# Nanobody substitutions against an actinomycete macro domain

A methionine on a short strand marks this site on the target, a macro domain-containing protein from Actinomycetes. Around it lie an alanine-rich helix ending in a loop, and another helix that mixes charged and hydrophobic side chains. The binder is a nanobody (VHH).

Target sequence: MVVIEVVRGDITEENVDAVVTAANESLLGGGGVDGAVHRAAGPRLAEAGAAIGPCLPGDAMATPAFDLDPPIRHVIHTVGPVWEGGDQGEAEVLASCYRRSVQVAEELGARSMAFPAIATGVYGYPAD

Starting nanobody: QVQLQESGGGLVQAGGSLRLSCATSTHSISDYNMAWFRQAPGKEREFVAVLYWNGRVTDYANSVKNRFTISRDNAKNTVYLQMNSLKPEDTAVYYCAARTRHIPITDKDDPKNWGQGTQVTVSS

Backbone model:
Amino acid sequence: MVVIEVVRGDITEENVDAVVTAANESLLGGGGVDGAVHRAAGPRLAEAGAAIGPCLPGDAMATPAFDLDPPIRHVIHTVGPVWEGGDQGEAEVLASCYRRSVQVAEELGARSMAFPAIATGVYGYPAD
Amino acid sequence: QVQLQESGGGLVQAGGSLRLSCATSTHSISDYNMAWFRQAPGKEREFVAVLYWNGRVTDYANSVKNRFTISRDNAKNTVYLQMNSLKPEDTAVYYCAARTRHIPITDKDDPKNWGQGTQVTVSS
Repeated sequence: MVVIEVVRGDITEENVDAVVTAANESLLGGGGVDGAVHRAAGPRLAEAGAAIGPCLPGDAMATPAFDLDPPIRHVIHTVGPVWEGGDQGEAEVLASCYRRSVQVAEELGARSMAFPAIATGVYGYPAD
Repeated sequence: QVQLQESGGGLVQAGGSLRLSCATSTHSISDYNMAWFRQAPGKEREFVAVLYWNGRVTDYANSVKNRFTISRDNAKNTVYLQMNSLKPEDTAVYYCAARTRHIPITDKDDPKNWGQGTQVTVSS
């Protein structure tokens, strides 16, 4: 139902209903893709994140997209694992991030969404 | 699919107070962002207040700030709207609304579940 893209470039320029960002638990912004999303959406994104958070690893939460709208109507914040060797359940947490993000997009009625290809780099886990 | 039941509406003189209640037996309210909206005759449904799932974050429409307070009692699975210093312009049908904790409530299009409403009439 939801058309999914994985994007290696600037996810904030994609023509999709929702973009997924690699967030920290506080939802207040960070580096990398998350930093770019926050800069493009403006400071209201962090305010909305503070209101709805925290978000546990493996879960996903939505906010409006603010200055990304149009065309992007929603930002989906998902929190990945802290990578510690790959045998601490990191793959299961990452799979949960994917699953929960799609579920949230479906709840929002989004018809399309984009995942960043390099979201794993912020949390130190392999991008495979 | 959460089922919401409002109560506590009625007729009150300007300057008076009422407390609205919204209960559910179908789900735990701590899994939801809970909100109150209202609709006066001939107007669109408008946001009044929200209490986010974390129990600590609230927001209010400017027209009701410092007069209305949203709160909840998790043991009773009930959300409240305490309305003080009521004015005739507060006259409306008040609706309880909910959305999963993962999705915020900021305007009338955000809630997925609504109660049937309770009438509040403020006479001058």

Every structure and binding effect described here is computed, not measured. Residues are numbered sequentially along each chain, without an antibody numbering scheme.

Initially, the binder's CDR2 loop meets target Ala51 through Pro54, with its Trp53 also reaching target Met61. CDR3 runs along the strand, where binder His102 hydrogen-bonds to target Asp59, Ala62 and Arg100, and extends to target Glu107 and Leu108. Each variant is built on the best design so far, the incumbent, and compared with it.

## V57L

Problem: Does V57L confer improved recognition of the target?

Solution: No, predicted recognition worsens sharply. Binder Val57, in CDR2, rests against target Ala51, but with leucine the complex cannot be modelled reliably. A longer side chain may not fit so close to the helix. Valine stays.

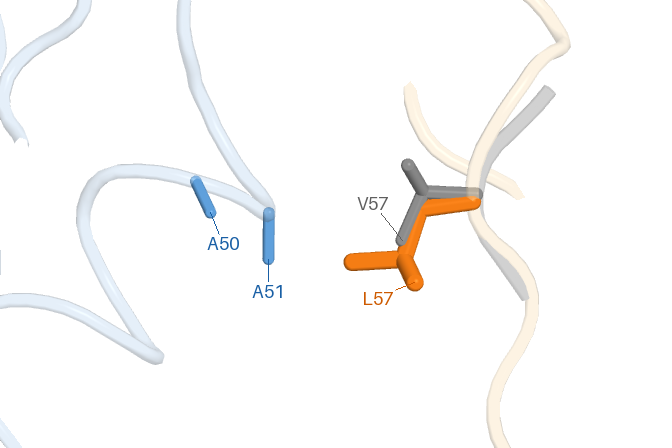
V57L overlaid on the earlier pose near target Ala50 and Ala51, with the old side chain gray, the new one orange and target residues blue. Dashes in these pictures mark polar contacts in a single prediction; the text counts only contacts that most of the models share.

## S30T

Problem: Is the effect of S30T on affinity positive, negative, or null?

Solution: Positive, as predicted. Neither serine nor threonine at this CDR1 position holds a contact with the target. Binder Arg99 gains a salt bridge to target Glu107, so the effect may be indirect. S30T joins the incumbent.

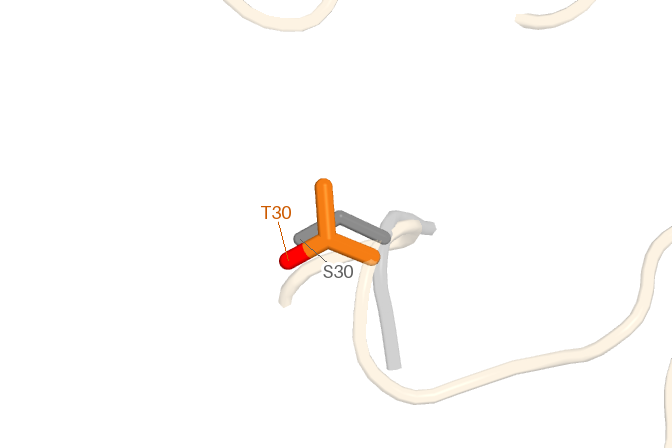
S30T in close-up, with no target residue near enough to draw.

## V57S

Problem: Does V57S leave binding unchanged?

Solution: No, computed binding goes up. Serine keeps valine's packing against target Ala51 and adds a hydrogen bond to its backbone, while binder Pro104 gains contact with target Ala62. A small polar side chain seems to suit a helix end, where backbone groups often lack partners. V57S is kept.

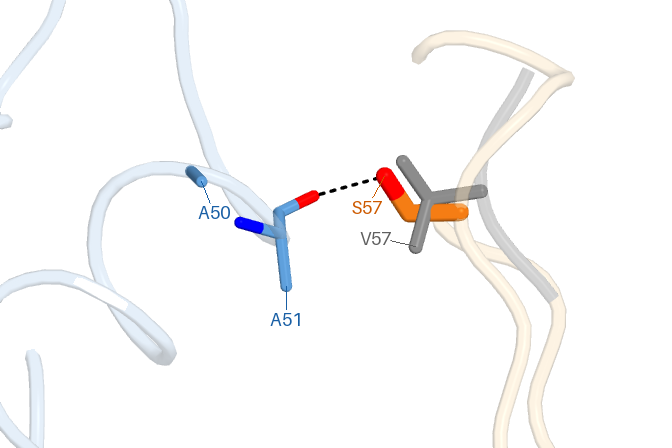
V57S beside target Ala50 and Ala51.

## R99N+R101L

Problem: Is the R99N+R101L variant a stronger or weaker binder than the incumbent?

Solution: Much weaker, by prediction. In the incumbent's CDR3, Arg99 hydrogen-bonds to the backbone of target Glu107, and Arg101 forms a salt bridge with target Asp59. The variant finds no dependable pose. Removing positive charge near these acidic residues may hurt, though neither substitution is tested alone. Both are discarded.

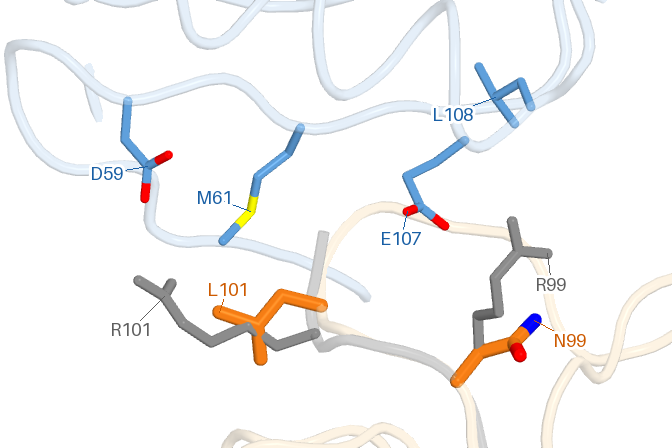
R99N+R101L overlaid on the earlier pose, with target Asp59, Met61, Glu107 and Leu108.

## N33R

Problem: Does N33R do anything to binding at all?

Solution: Yes, it is predicted to weaken it greatly. Binder Asn33, in CDR1, only grazes target Ile52, and with arginine no credible complex emerges. A long, charged side chain probably sits poorly beside that hydrophobic residue. Asparagine stays.

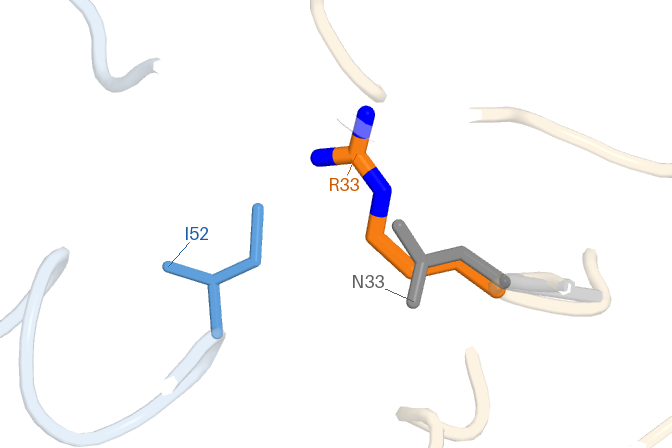
N33R overlaid on the earlier pose, next to target Ile52.

## N33L+N54M+I103F

Problem: Is N33L+N54M+I103F a good idea or a bad idea for binding?

Solution: A bad idea; modelled binding drops steeply, and the pose becomes uncertain. Besides altering binder position 33, the variant removes CDR2 Asn54, which hydrogen-bonds to the backbone of target Ala51 and Gly53. It also enlarges CDR3 Ile103, which lies against target Glu107 and Leu108. Lost hydrogen bonds or crowding could be responsible, and none of the substitutions is kept.

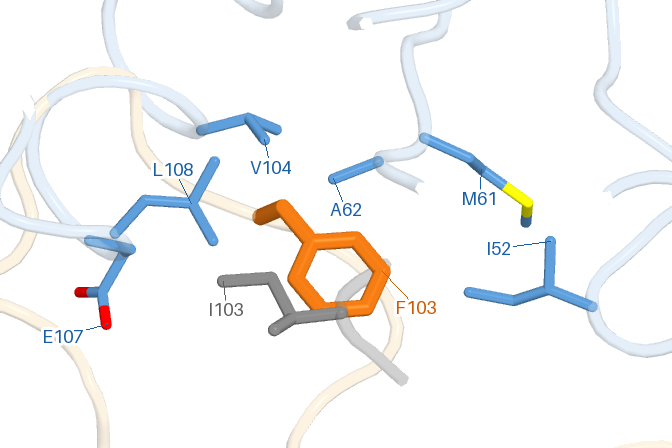
I103F overlaid on the earlier pose, with target residues including Val104, Glu107 and Leu108.

## N54I+R99Y+R101K

Problem: Does N54I+R99Y+R101K confer improved recognition of the target?

Solution: No, recognition is predicted to be far poorer, with no trustworthy pose. Isoleucine lacks the amide of binder Asn54, tyrosine lacks the charge of Arg99, and lysine offers target Asp59 a charge with different geometry. Their effects cannot be separated, and the incumbent stands.

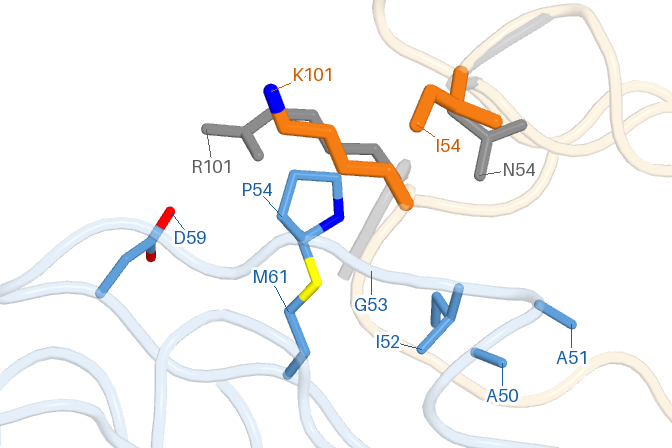
N54I and R101K overlaid on the earlier pose, with target Ala50 through Pro54, Asp59 and Met61.

## R101F

Problem: Is the effect of R101F on affinity positive, negative, or null?

Solution: Negative, in the prediction. Binder position 101 trades its salt bridge with target Asp59 for packing against target Met61. Aromatic rings often pair well with methionine, but a polar residue may better suit the neighbouring aspartate. Arginine stays.

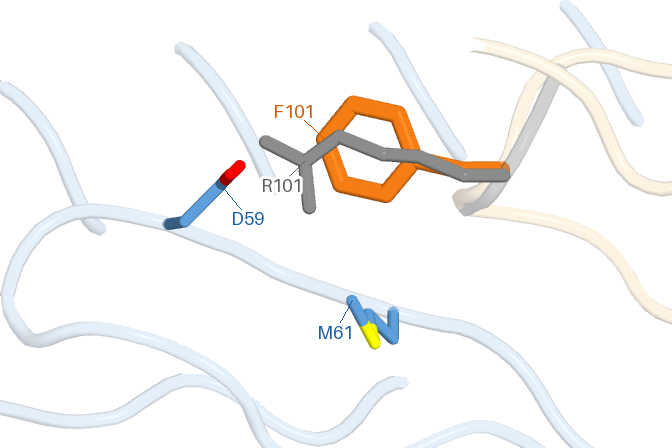
R101F beside target Asp59 and Met61.

## N54V+R101I

Problem: Does N54V+R101I leave binding unchanged?

Solution: No, computed binding goes far down, and the binder cannot be placed with confidence. Branched hydrocarbon side chains can reproduce neither Asn54's hydrogen bonds to the target backbone nor Arg101's pairing with target Asp59. Either loss may contribute, and both substitutions are dropped.

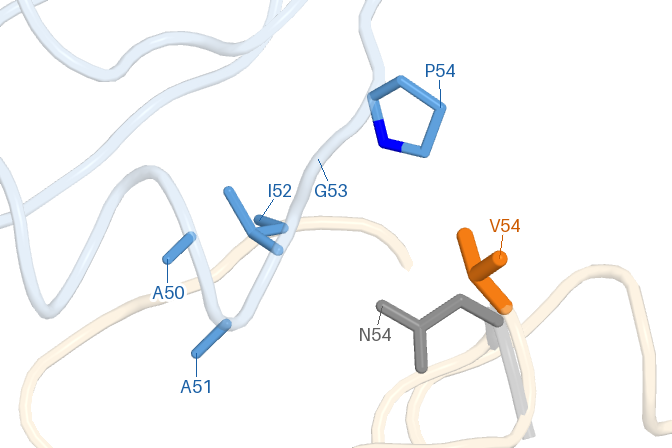
N54V overlaid on the earlier pose, with target Ala50 through Pro54.

## P104F

Problem: Is the P104F variant a stronger or weaker binder than the incumbent?

Solution: It is predicted to be weaker. Binder Pro104, in CDR3, touches target Ile52 and Ala62. Phenylalanine reaches further, contacting target Ala48, Ile52, Thr63 and Pro64, while its backbone hydrogen-bonds to Ala62. However, binder Tyr52 loses contact with target Ile52, and binder Arg99 loses its bond to the target Glu107 backbone. The bulky, rigid ring may fit at its neighbours' expense. Proline stays.

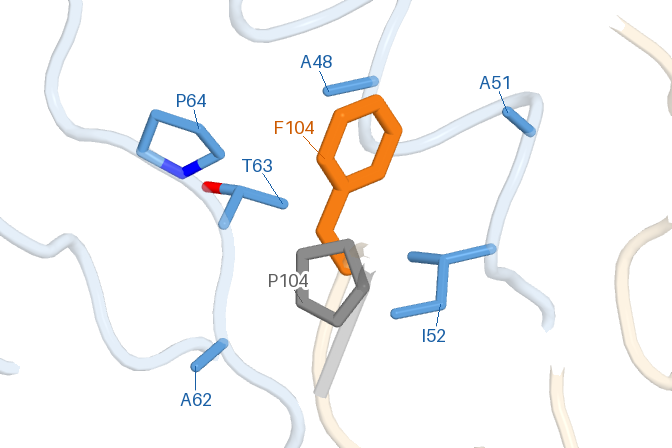
P104F among target Ala48, Ala51, Ile52, Ala62, Thr63 and Pro64.

## Y52R+N54H+K112R

Problem: Does Y52R+N54H+K112R do anything to binding at all?

Solution: Yes, it weakens modelled binding severely. In CDR2, Arg52 keeps tyrosine's contact with target Ala51 but not Ile52. His54 bonds to the target Ala51 backbone and touches Ile52, but loses Gly53. In CDR3, Arg112 gives up lysine's faint contact with target Glu107.

Binder Arg101 and Ile103 gain some packing, but Trp53 leaves target Pro54, and Ser57 and His102 lose hydrogen bonds to target Ala51 and Arg100, respectively. The interface appears to shift broadly, and the variant is set aside.

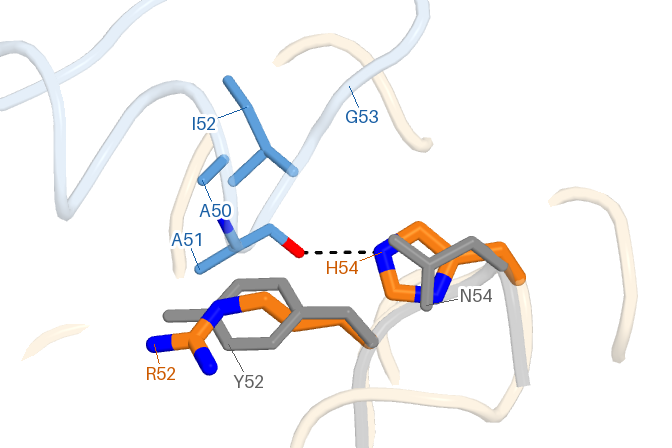
Y52R and N54H beside target Ala50 through Gly53.

## T100S+P104M+T106L

Problem: Is T100S+P104M+T106L a good idea or a bad idea for binding?

Solution: A good idea; predicted affinity rises. All lie in CDR3, where neither threonine has a stable target contact. Ser100 now brushes target Glu107, Leu106 settles against target Pro64, and Met104 lies against target Ala48, Ile52 and Thr63, although binder Tyr52 loses Ile52. Flexible methionine may fit this largely nonpolar patch better than phenylalanine, but the credit belongs to the set, which is carried forward.

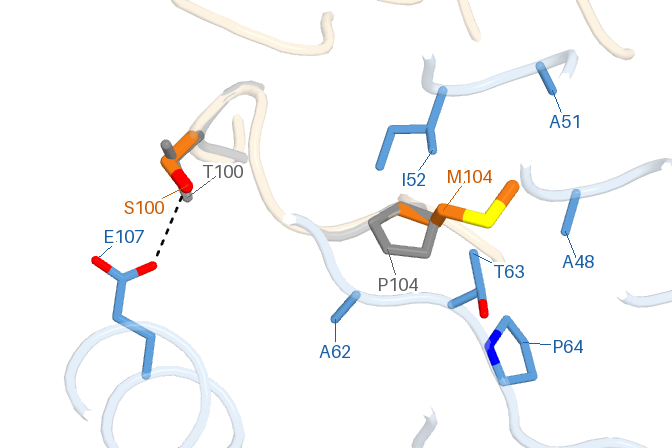
T100S and P104M, with target residues including Ala48, Ile52, Thr63 and Glu107.

## I29L+I103L

Problem: Does I29L+I103L confer improved recognition of the target?

Solution: Yes, computed recognition improves. Binder position 29, in CDR1, has no lasting target contact before or after, and Leu103 meets target Glu107 and Leu108 as isoleucine does. Binder Arg99 even loses its bond to the target Glu107 backbone, and Arg101 its salt bridge with target Asp59. The contacts do not explain the gain. Both leucines are kept.

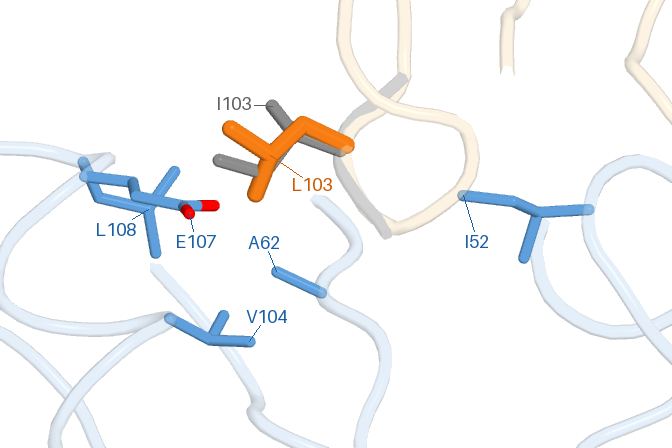
I103L with target Ile52, Ala62, Val104, Glu107 and Leu108.

## Y52R+S100N+L103I

Problem: Is the effect of Y52R+S100N+L103I on affinity positive, negative, or null?

Solution: The predicted effect is negative. Binder Arg52 still touches target Ala51, and Ile103 still meets target Glu107 and Leu108. Asn100 turns serine's slight contact with target Glu107 into a hydrogen bond, and binder Arg99 regains its backbone bond there. Added hydrogen bonds thus guarantee nothing, and the cause of the decline is unclear. The incumbent stands.

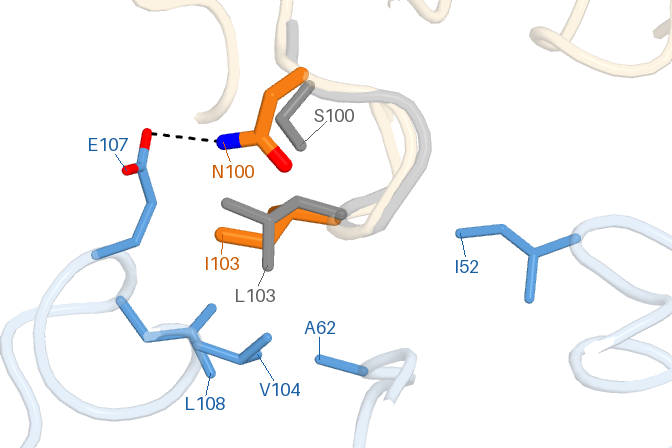
S100N and L103I, with target residues including Val104, Glu107 and Leu108.

## Y52V

Problem: Does Y52V leave binding unchanged?

Solution: No, modelled binding goes down. Binder Tyr52 lies against target Ala51, whereas valine touches target Ile52 instead. The broad ring probably covers this end of the helix better. Tyrosine stays.

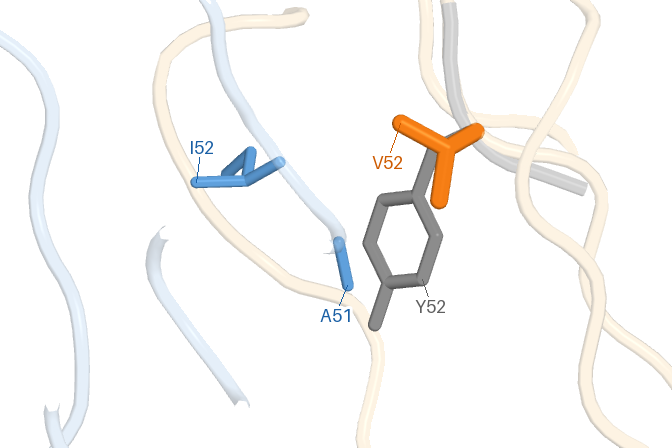
Y52V beside target Ala51 and Ile52.

## K112Q

Problem: Is the K112Q variant a stronger or weaker binder than the incumbent?

Solution: Neither; it is predicted to be about on par. Binder Lys112 only skims target Glu107, and glutamine makes no lasting contact, suggesting that this peripheral charge matters little. Lysine stays.

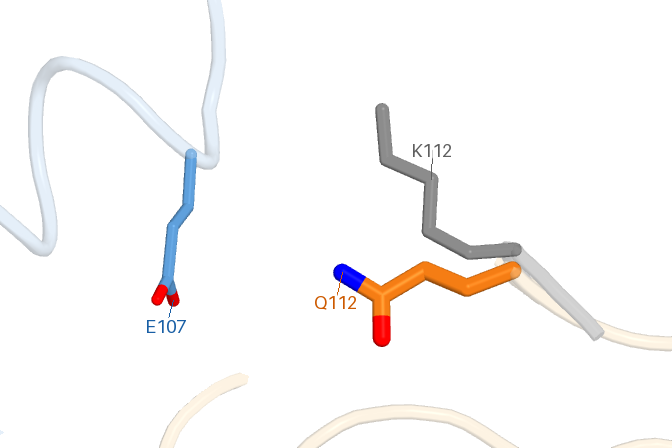
K112Q near target Glu107.

## What the predictions favor

The best design carries I29L+S30T+V57S+T100S+I103L+P104M+T106L. It has a confidently modelled interface and is predicted to bind far better than the starting nanobody.

Final nanobody: QVQLQESGGGLVQAGGSLRLSCATSTHSLTDYNMAWFRQAPGKEREFVAVLYWNGRSTDYANSVKNRFTISRDNAKNTVYLQMNSLKPEDTAVYYCAARSRHLMILDKDDPKNWGQGTQVTVSS

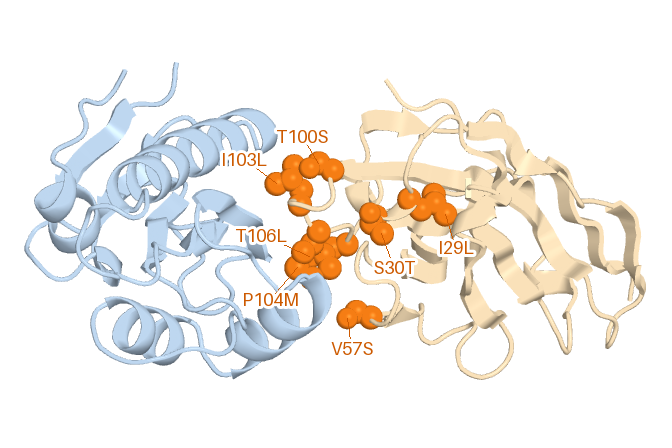
The whole final complex, with the target pale blue, the binder pale orange and side chains that differ from the start as orange spheres.

In CDR2, the predictions favor small polar side chains, Asn54 and Ser57, that hydrogen-bond to the target backbone at Ala51 and, for Asn54, Gly53. Aromatics flank them, with binder Tyr52 on target Ala51 and binder Trp53 over target Pro54 and Met61.

In CDR3, His102, never varied, supplies hydrogen bonds to target Asp59, Ala62 and Arg100. Around it, the favored side chains are nonpolar and nonaromatic: Leu103 against target Glu107 and Leu108, Met104 against Ala48, Ile52 and Thr63, and Leu106 against Pro64. These arrive in groups, so their individual worth is uncertain.

The predictions disfavor leucine at binder position 57, arginine at 33, valine at 52, and phenylalanine at 101 or 104. Every variant replacing binder Asn54 or Arg99 also fares poorly, though always alongside other substitutions. Arg99 and Arg101 are best retained, even though neither holds a steady target contact in the final model.